The target is the ParE toxin of a type II toxin-antitoxin system from Mesorhizobium, a small protein rich in arginine. The binder is an antibody Fv, a heavy-chain and a light-chain variable domain. Every structure and every outcome below is computed, and no experiment has confirmed any of them. Residues are numbered sequentially along each chain shown.

Target sequence: MSRRVRFRPAARVDLRELYLYIADHASPAVAVAYVRRIRVACEKLEFMSRRGQPRDDLGYGIRTLPFEGRATIVYRIDDIGVQIARVFPAGRDYSSKDIPDET

Starting design: VH: EVQLQQSGPELVKPGASVKISCKASGYNFVLYDMNWVKQSPEKSLEWIGEMVPMDGYTTYNQNFKAKATLTVDQSSSTAYMQLKSLTSEDSAVYYCARETTASYDVDVLELAVWGTGTTVTVSS VL: DIQMTQSPASLSASVGATVTITCRTSENVGNELAWYQQRQGKSPQLLVYAASKLADGVPSRFSGSGSGTQYSLKINSLQSEDVARYYCQHSYSNEYTFGGGTQLEIK

The heavy-chain covers most of the target's helical face. In its first two binding loops, Asp33 and Glu50 form salt bridges with the target's Arg12, and Glu99 in the third loop does the same. Met54 rests on the target's Leu15, Tyr19 and Val35, Asp55 pairs with Arg39, and Tyr57 lies over Phe7, Arg39 and Glu43. Leu31 sits against Arg16, Tyr19 and Leu20, while Tyr104 reaches Asp14. The light-chain meets the target's strands and loops: Glu32 pairs with Arg8, Ser93 touches Ile80 and Asn94 lies on Arg6.

How does the light-chain Tyr92Met variant bind the target compared with the best design so far, which at this point is the start? Position 92 is in the third light-chain loop.

Result: It is predicted to bind about as the reference does, so the start stays in place. Tyr92 only grazes the target's Ile80 and Glu102, and Met92 only grazes Arg6. Probably little is at stake when one light contact replaces another.

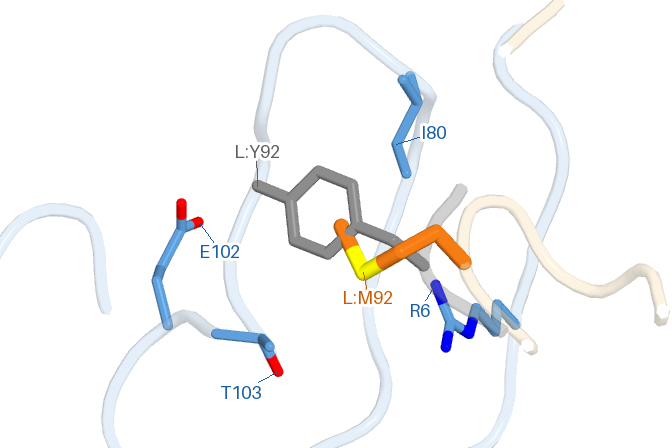
Close-up of light-chain Tyr92Met, with the old side chain in gray, the new one in orange and the target's Arg6, Ile80, Glu102 and Thr103 in blue. Throughout, dashed lines are the polar contacts of just the one model drawn; the description keeps to bonds found in a majority of the models.

Does the light-chain Glu32Ile mutation, in the first light-chain loop, tend to improve or spoil binding?

Result: It seems to do neither, by prediction, and the start is kept. Glu32 has a salt bridge with the target's Arg8, and Ile32, with no charge, merely brushes that arginine. The model apparently gives this one salt bridge little weight.

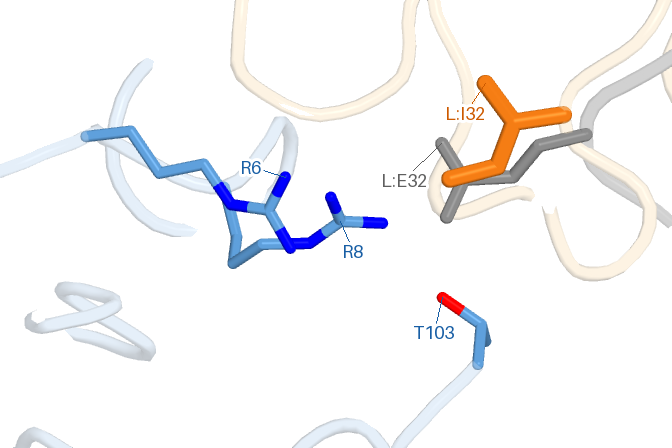
Close-up of light-chain Glu32Ile with the target's Arg6, Arg8 and Thr103.

Is heavy-chain Val108Tyr, near the end of the third heavy-chain loop, likely to be harmful to binding?

Result: No, it is likely neutral, and the start remains the best design so far. Val108 and Tyr108 both just touch the target's Pro9. The neighbouring Asp107 gains a backbone hydrogen bond to Arg8, but the prediction hardly moves. The larger ring seems to find no new surface here.

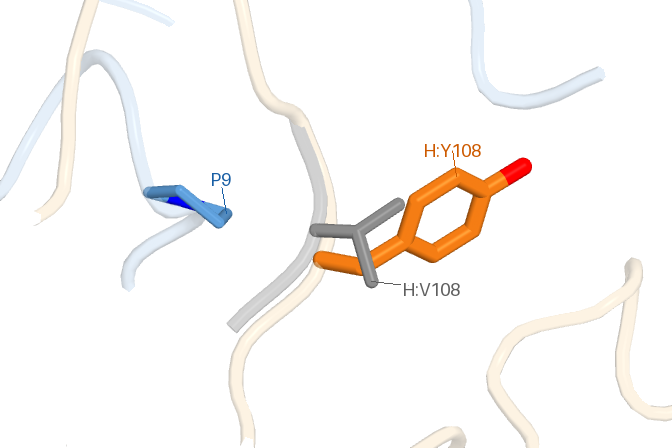
Close-up of heavy-chain Val108Tyr with the target's Pro9.

Would the binder bind better or worse after light-chain Val29Asn, in the first light-chain loop?

Result: Neither; the prediction is similar, and the mutation is not carried forward. Val29 has no steady contact, and Asn29 just reaches the target's Thr103. Hydrogen bonds appear elsewhere, from light-chain Tyr92 to Asp78, Ser93 to Gln83 and Asn94 to Arg12, yet the contacts don't explain why these bring no gain.

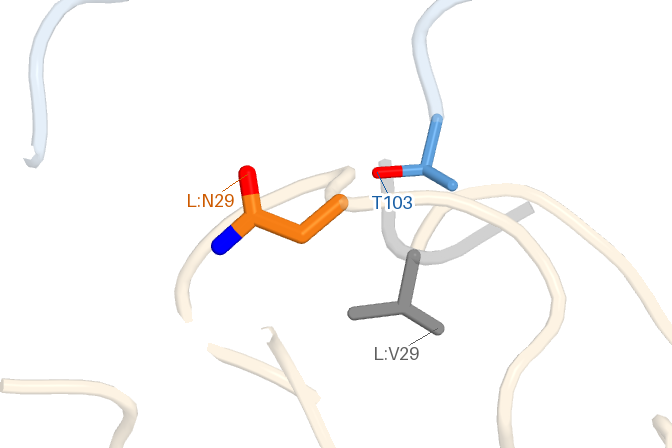
Close-up of light-chain Val29Asn with the target's Thr103.

How does the light-chain Val29Ile + Glu95Pro variant compare with the best design so far? The first mutation is in the first light-chain loop, the second in the third.

Result: It is predicted to bind far more weakly, and the start stays. Neither original residue has a steady contact with the target. In the variant the model cannot settle on how the binder sits, so there are no new contacts to read. Proline is rigid and may disturb the loop, but the two mutations are not tested apart.

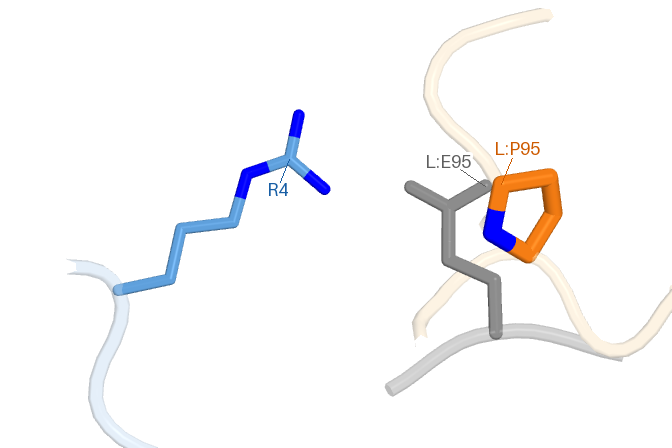
Close-up of light-chain Glu95Pro with the target's Arg4.

Does light-chain Glu32Leu + Asn94Ser, one mutation in the first loop and one in the third, tend to improve or spoil binding?

Result: It tends to spoil it, according to the prediction, so the start is retained. Leu32 loses the salt bridge with the target's Arg8, and the shorter Ser94 only skims Arg4 and Arg6, where Asn94 rests on Arg6. Glu32Ile alone changes little, which casts some suspicion on Asn94Ser, though leucine is not isoleucine and the pair is not separated.

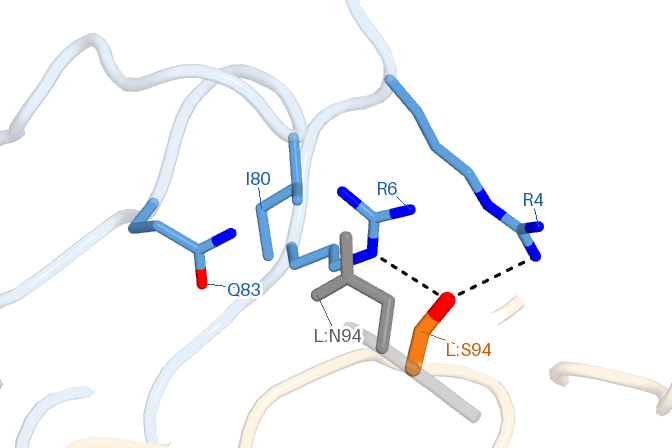
Close-up of light-chain Asn94Ser with the target's Arg4, Arg6, Ile80 and Gln83.

Is heavy-chain Met54Phe, in the second heavy-chain loop, likely to be harmful to binding?

Result: No, it is likely beneficial, and this variant becomes the best design so far. Met54 lies against the target's Leu15, Tyr19 and Val35, while Phe54 lies against Arg16 and Tyr19. As this is a single mutation, the predicted gain belongs to it. A flat aromatic ring probably suits a tyrosine and an arginine well.

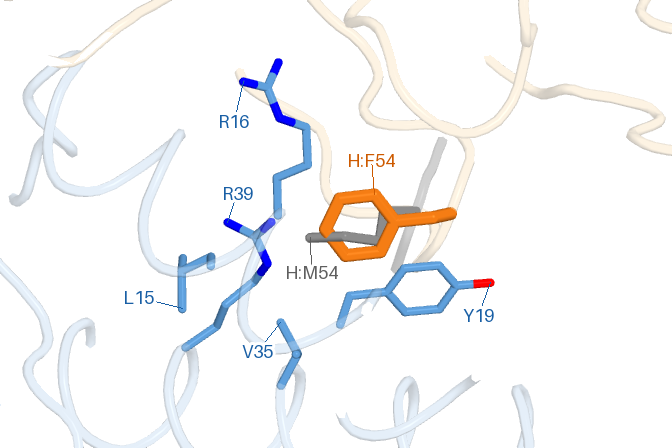
Close-up of heavy-chain Met54Phe with the target's Leu15, Arg16, Tyr19, Val35 and Arg39.

Would the binder bind better or worse after light-chain Asn94Gln + Glu95Arg, neighbours in the third light-chain loop?

Result: Neither, as predicted; the Phe54 variant stays the reference. Asn94 hydrogen-bonds to Arg8 and to the backbone of Phe7 on the target, and Glu95 pairs with Arg4 and Arg6. Afterwards Gln94 rests on Arg6, and Arg95 sits near Arg4, positive beside positive. The contacts lost would suggest a penalty, and they don't explain why none is predicted.

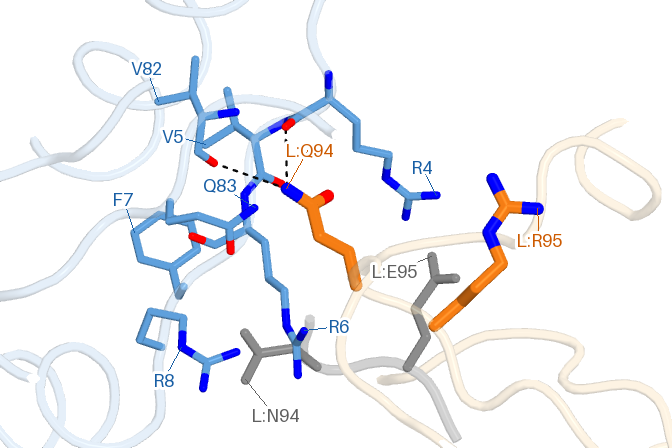
Close-up of light-chain Asn94Gln and Glu95Arg with the target's Arg4, Val5, Arg6, Phe7, Arg8, Val82 and Gln83.

How does the heavy-chain Ala102Leu + Tyr104Arg variant, with both mutations in the third heavy-chain loop, compare with the best design so far?

Result: It is predicted to bind more tightly, and both mutations are carried forward. Tyr104 touches the target's Ala10, Val13, Asp14 and Arg86, with a hydrogen bond to Asp14. Arg104 keeps Ala10 and Val13 and forms salt bridges with Asp14 and Glu17, though it also sits near Arg86, a like charge. Leu102 gives up Ala102's backbone hydrogen bond to Arg16 and grazes Pro9 and Val13. The new charge pairing is a likely contributor, but the two mutations share the credit.

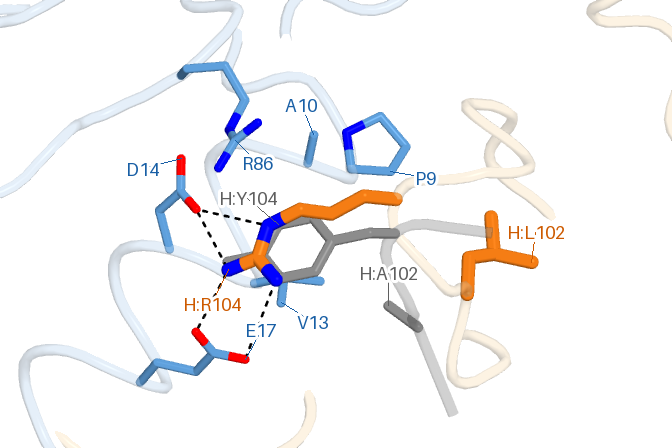
Close-up of heavy-chain Tyr104Arg and Ala102Leu with the target's Pro9, Ala10, Val13, Asp14, Glu17 and Arg86.

Does heavy-chain Leu31Ser + light-chain Ser93Val, in the first heavy-chain loop and the third light-chain loop, tend to improve or spoil binding?

Result: It tends to spoil it, the model predicts, and the best design so far is unchanged. Ser31 keeps the backbone hydrogen bond to the target's Arg16 but loses Leu31's greasy contact with Arg16, Tyr19 and Leu20. Val93 touches Ile80 but loses Ser93's backbone hydrogen bond to Arg6. Heavy-chain Asp107 also leaves Pro9 and Pro100. Lost hydrophobic contact at position 31 may matter, but the pair cannot be split.

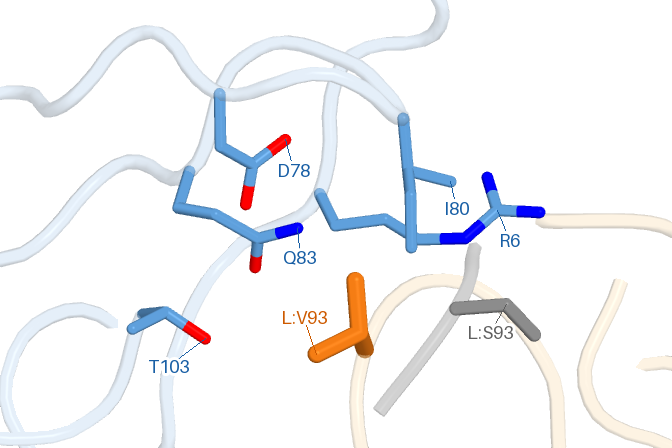
Close-up of light-chain Ser93Val with the target's Arg6, Asp78, Ile80, Gln83 and Thr103.

Is heavy-chain Glu99Tyr + light-chain Gly30Lys, in the third heavy-chain loop and the first light-chain loop, likely to be harmful to binding?

Result: No, it is likely beneficial, and both mutations join the best design so far. Glu99 gives up its salt bridge with the target's Arg12, and Tyr99 only brushes that residue. Gly30 grazes Thr103, whereas the longer Lys30 rests on it. Heavy-chain Asp33 and Glu50 also pair with Arg12, so a third acid may be dispensable; which mutation brings the gain is unknown.

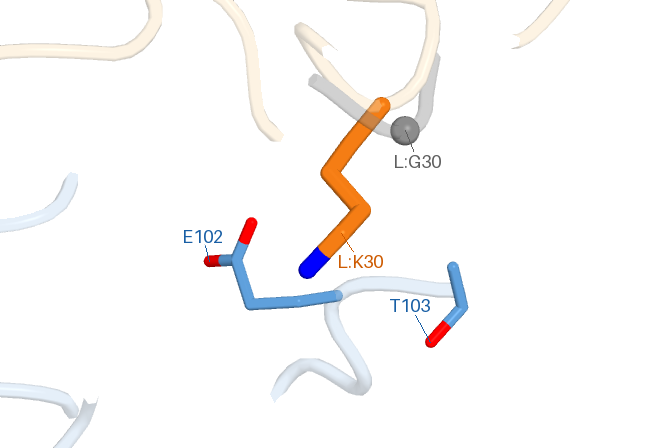
Close-up of light-chain Gly30Lys with the target's Glu102 and Thr103.

Would the binder bind better or worse after heavy-chain Leu109Asn + light-chain Tyr96Phe, both in third loops?

Result: Worse, apparently, by prediction, so neither is kept. Leu109 sits on the target's Pro9 and Arg12; Asn109 swaps this for a hydrogen bond to Arg12. Tyr96 rests on Arg6, and Phe96 has no steady contact. Heavy-chain Tyr99 and Leu102 gain contacts with Arg12 and Val13 that evidently don't compensate. Losing a hydrophobic side chain beside a proline may hurt, but the blame is shared.

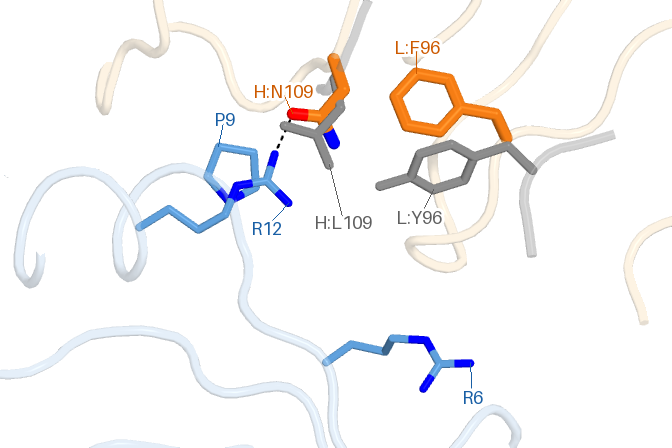
Close-up of heavy-chain Leu109Asn and light-chain Tyr96Phe with the target's Arg6, Pro9 and Arg12.

How does the heavy-chain Val106Thr variant, changed in the third heavy-chain loop, compare with the best design so far?

Result: It is predicted to bind much the same, and the reference stands. Val106 and Thr106 each make only slight contact with the target's Pro9. Light-chain Glu32 gains a salt bridge with Arg6, without visible benefit. The two side chains are similar in size, and the position seems peripheral.

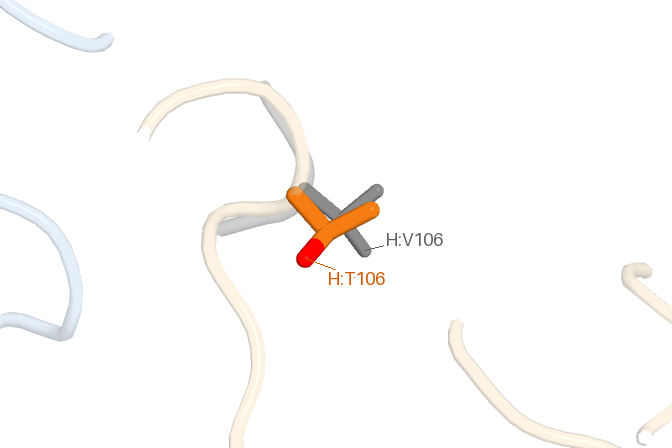
Close-up of heavy-chain Val106Thr, with no target residue close enough to be drawn.

Does heavy-chain Tyr57Ser, in the second heavy-chain loop, tend to improve or spoil binding?

Result: It tends to spoil it, on the model's reckoning, and Tyr57 stays. Tyr57 covers the target's Phe7, Arg39 and Glu43 and hydrogen-bonds to Glu43; Ser57 keeps only Arg39. Heavy-chain Leu102 gains contact with Pro9 and Val13, while Leu31 leaves Tyr19. With a single mutation the loss is traceable: serine is probably too small to replace the broad aromatic side chain.

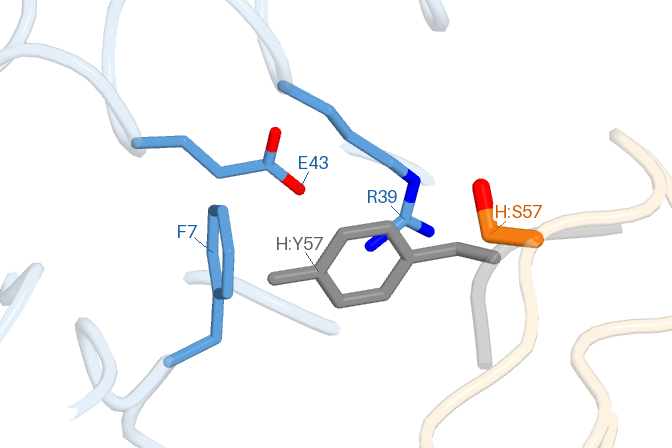
Close-up of heavy-chain Tyr57Ser with the target's Phe7, Arg39 and Glu43.

Is heavy-chain Val108Glu + light-chain Tyr96Leu, again in the two third loops, likely to be harmful to binding?

Result: No, it is likely neutral, and the best design so far is unchanged. Val108 and Glu108 both barely meet the target's Pro9. Tyr96 rests on Arg6, and Leu96 has no steady contact. That contact may therefore count for little, unless Glu108 offsets its loss.

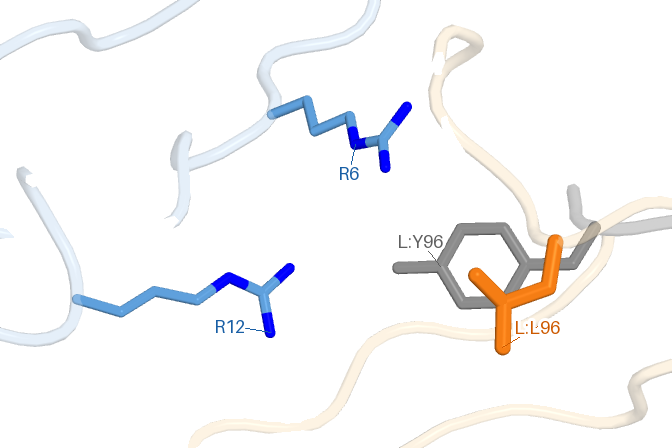
Close-up of light-chain Tyr96Leu with the target's Arg6 and Arg12.

Would the binder bind better or worse after heavy-chain Ser103Gly + light-chain Asn94Val, in the same two loops?

Result: Neither; it should be similar, the prediction says, and the reference is retained. Ser103 skims the target's Pro9 and Val13, and Gly103 only Val13. Asn94 and Val94 both rest on Arg4 and Arg6, so the main contact at position 94 survives the loss of polarity. Small gains and losses elsewhere seem to balance.

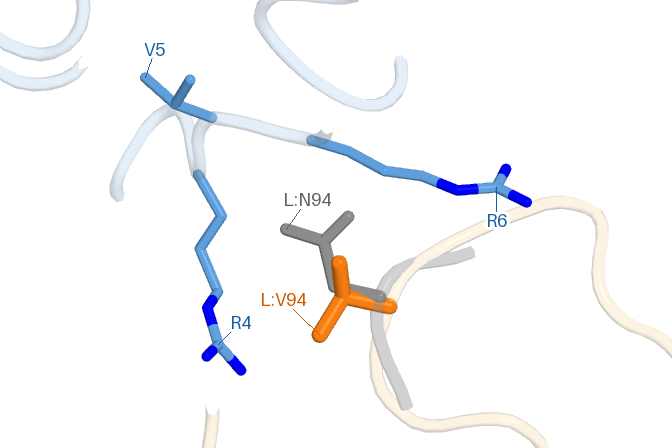
Close-up of light-chain Asn94Val with the target's Arg4, Val5 and Arg6.

How does the heavy-chain Phe54Leu + light-chain Ser91Asp variant, in the second heavy-chain loop and the third light-chain loop, compare with the best design so far?

Result: It is predicted to bind more weakly, and Phe54 is kept. Phe54 covers the target's Arg16 and Tyr19, while Leu54 holds only Tyr19. Asp91 keeps Ser91's backbone hydrogen bond to Arg6 and adds a salt bridge with it, yet the variant still falls short. Losing the aromatic ring is a plausible cause, though not an isolated one.

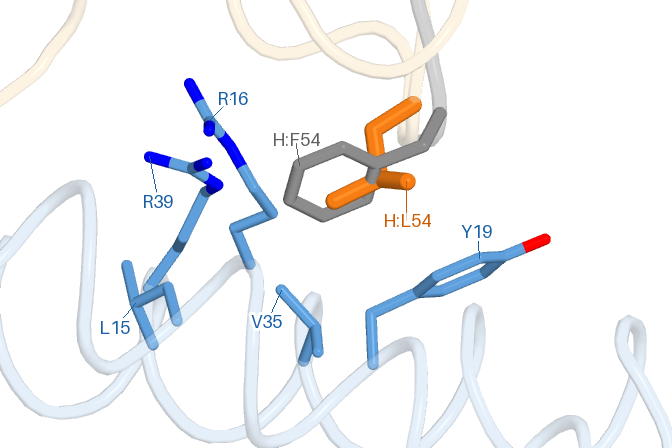
Close-up of heavy-chain Phe54Leu with the target's Leu15, Arg16, Tyr19, Val35 and Arg39.

Does heavy-chain Ser103Met + light-chain Ser93Gln, both in third loops, tend to improve or spoil binding?

Result: It tends to spoil it, by prediction, so neither is carried forward. Met103 just touches the target's Pro9 and Val13, as Ser103 does. Gln93 keeps the backbone hydrogen bond to Arg6 and gains contacts with Asp78, Ile80 and Gln83. Meanwhile light-chain Ser91 and Tyr92 lose their backbone hydrogen bonds to Arg6, and Tyr92 leaves Ile80. The larger Gln93 may crowd its neighbours, but the contacts don't settle it.

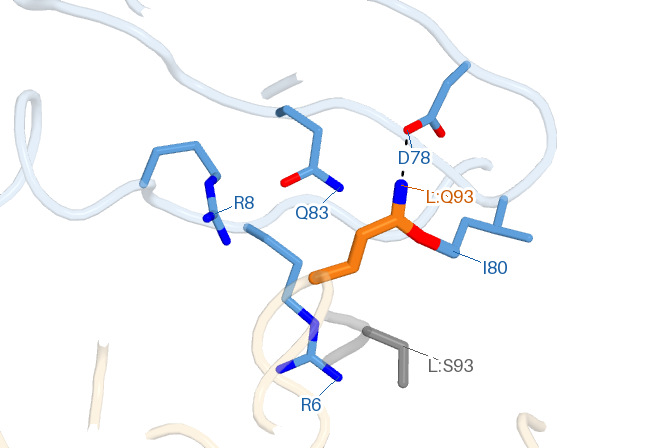
Close-up of light-chain Ser93Gln with the target's Arg6, Arg8, Asp78, Ile80 and Gln83.

The overall best is the variant carrying heavy-chain Met54Phe + Ala102Leu + Tyr104Arg + Glu99Tyr and light-chain Gly30Lys. It is predicted to bind far more tightly than the start.

Final design: VH: EVQLQQSGPELVKPGASVKISCKASGYNFVLYDMNWVKQSPEKSLEWIGEMVPFDGYTTYNQNFKAKATLTVDQSSSTAYMQLKSLTSEDSAVYYCARYTTLSRDVDVLELAVWGTGTTVTVSS VL: DIQMTQSPASLSASVGATVTITCRTSENVKNELAWYQQRQGKSPQLLVYAASKLADGVPSRFSGSGSGTQYSLKINSLQSEDVARYYCQHSYSNEYTFGGGTQLEIK

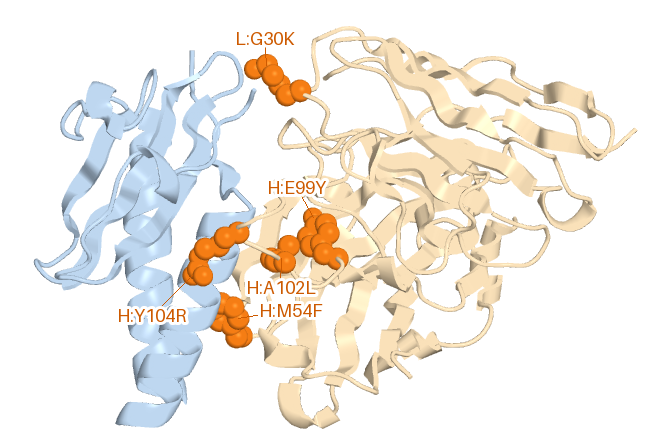
The whole final complex, with the target in pale blue, the binder in pale orange and the side chains that differ from the start as orange spheres.

What does this target want from a binder? The predictions favor a heavy-chain that does most of the work on the helices. The clearest lessons come from single mutations in its second loop: position 54 favors phenylalanine over methionine, against the target's Arg16 and Tyr19, and position 57 wants a tyrosine, not a serine, over Phe7, Arg39 and Glu43. Acids suit the arginines: Asp33 and Glu50 hold Arg12, and Asp55 holds Arg39, although none of the three is varied here. Arginine at 104 looks well placed between Asp14 and Glu17, but it is tested only with Leu102. Leucine at 31 and 109 seems worth keeping as hydrophobic contact, again on paired evidence.

The light-chain edge appears more forgiving. Met92, Ile32 and Asn29 each cost little alone, and position 94 accepts glutamine or valine in paired variants, though its one serine variant is worse. Lys30 arrives with a gain it shares with Tyr99. Both replacements of Ser93 occur in weaker pairs, so the small serine is the cautious choice. Above all, avoid proline at light-chain 95, the main suspect in the largest predicted loss, and avoid trimming the heavy-chain's large side chains at 54 and 57. A new salt bridge at the edge, as with Asp91, is no guarantee of a gain.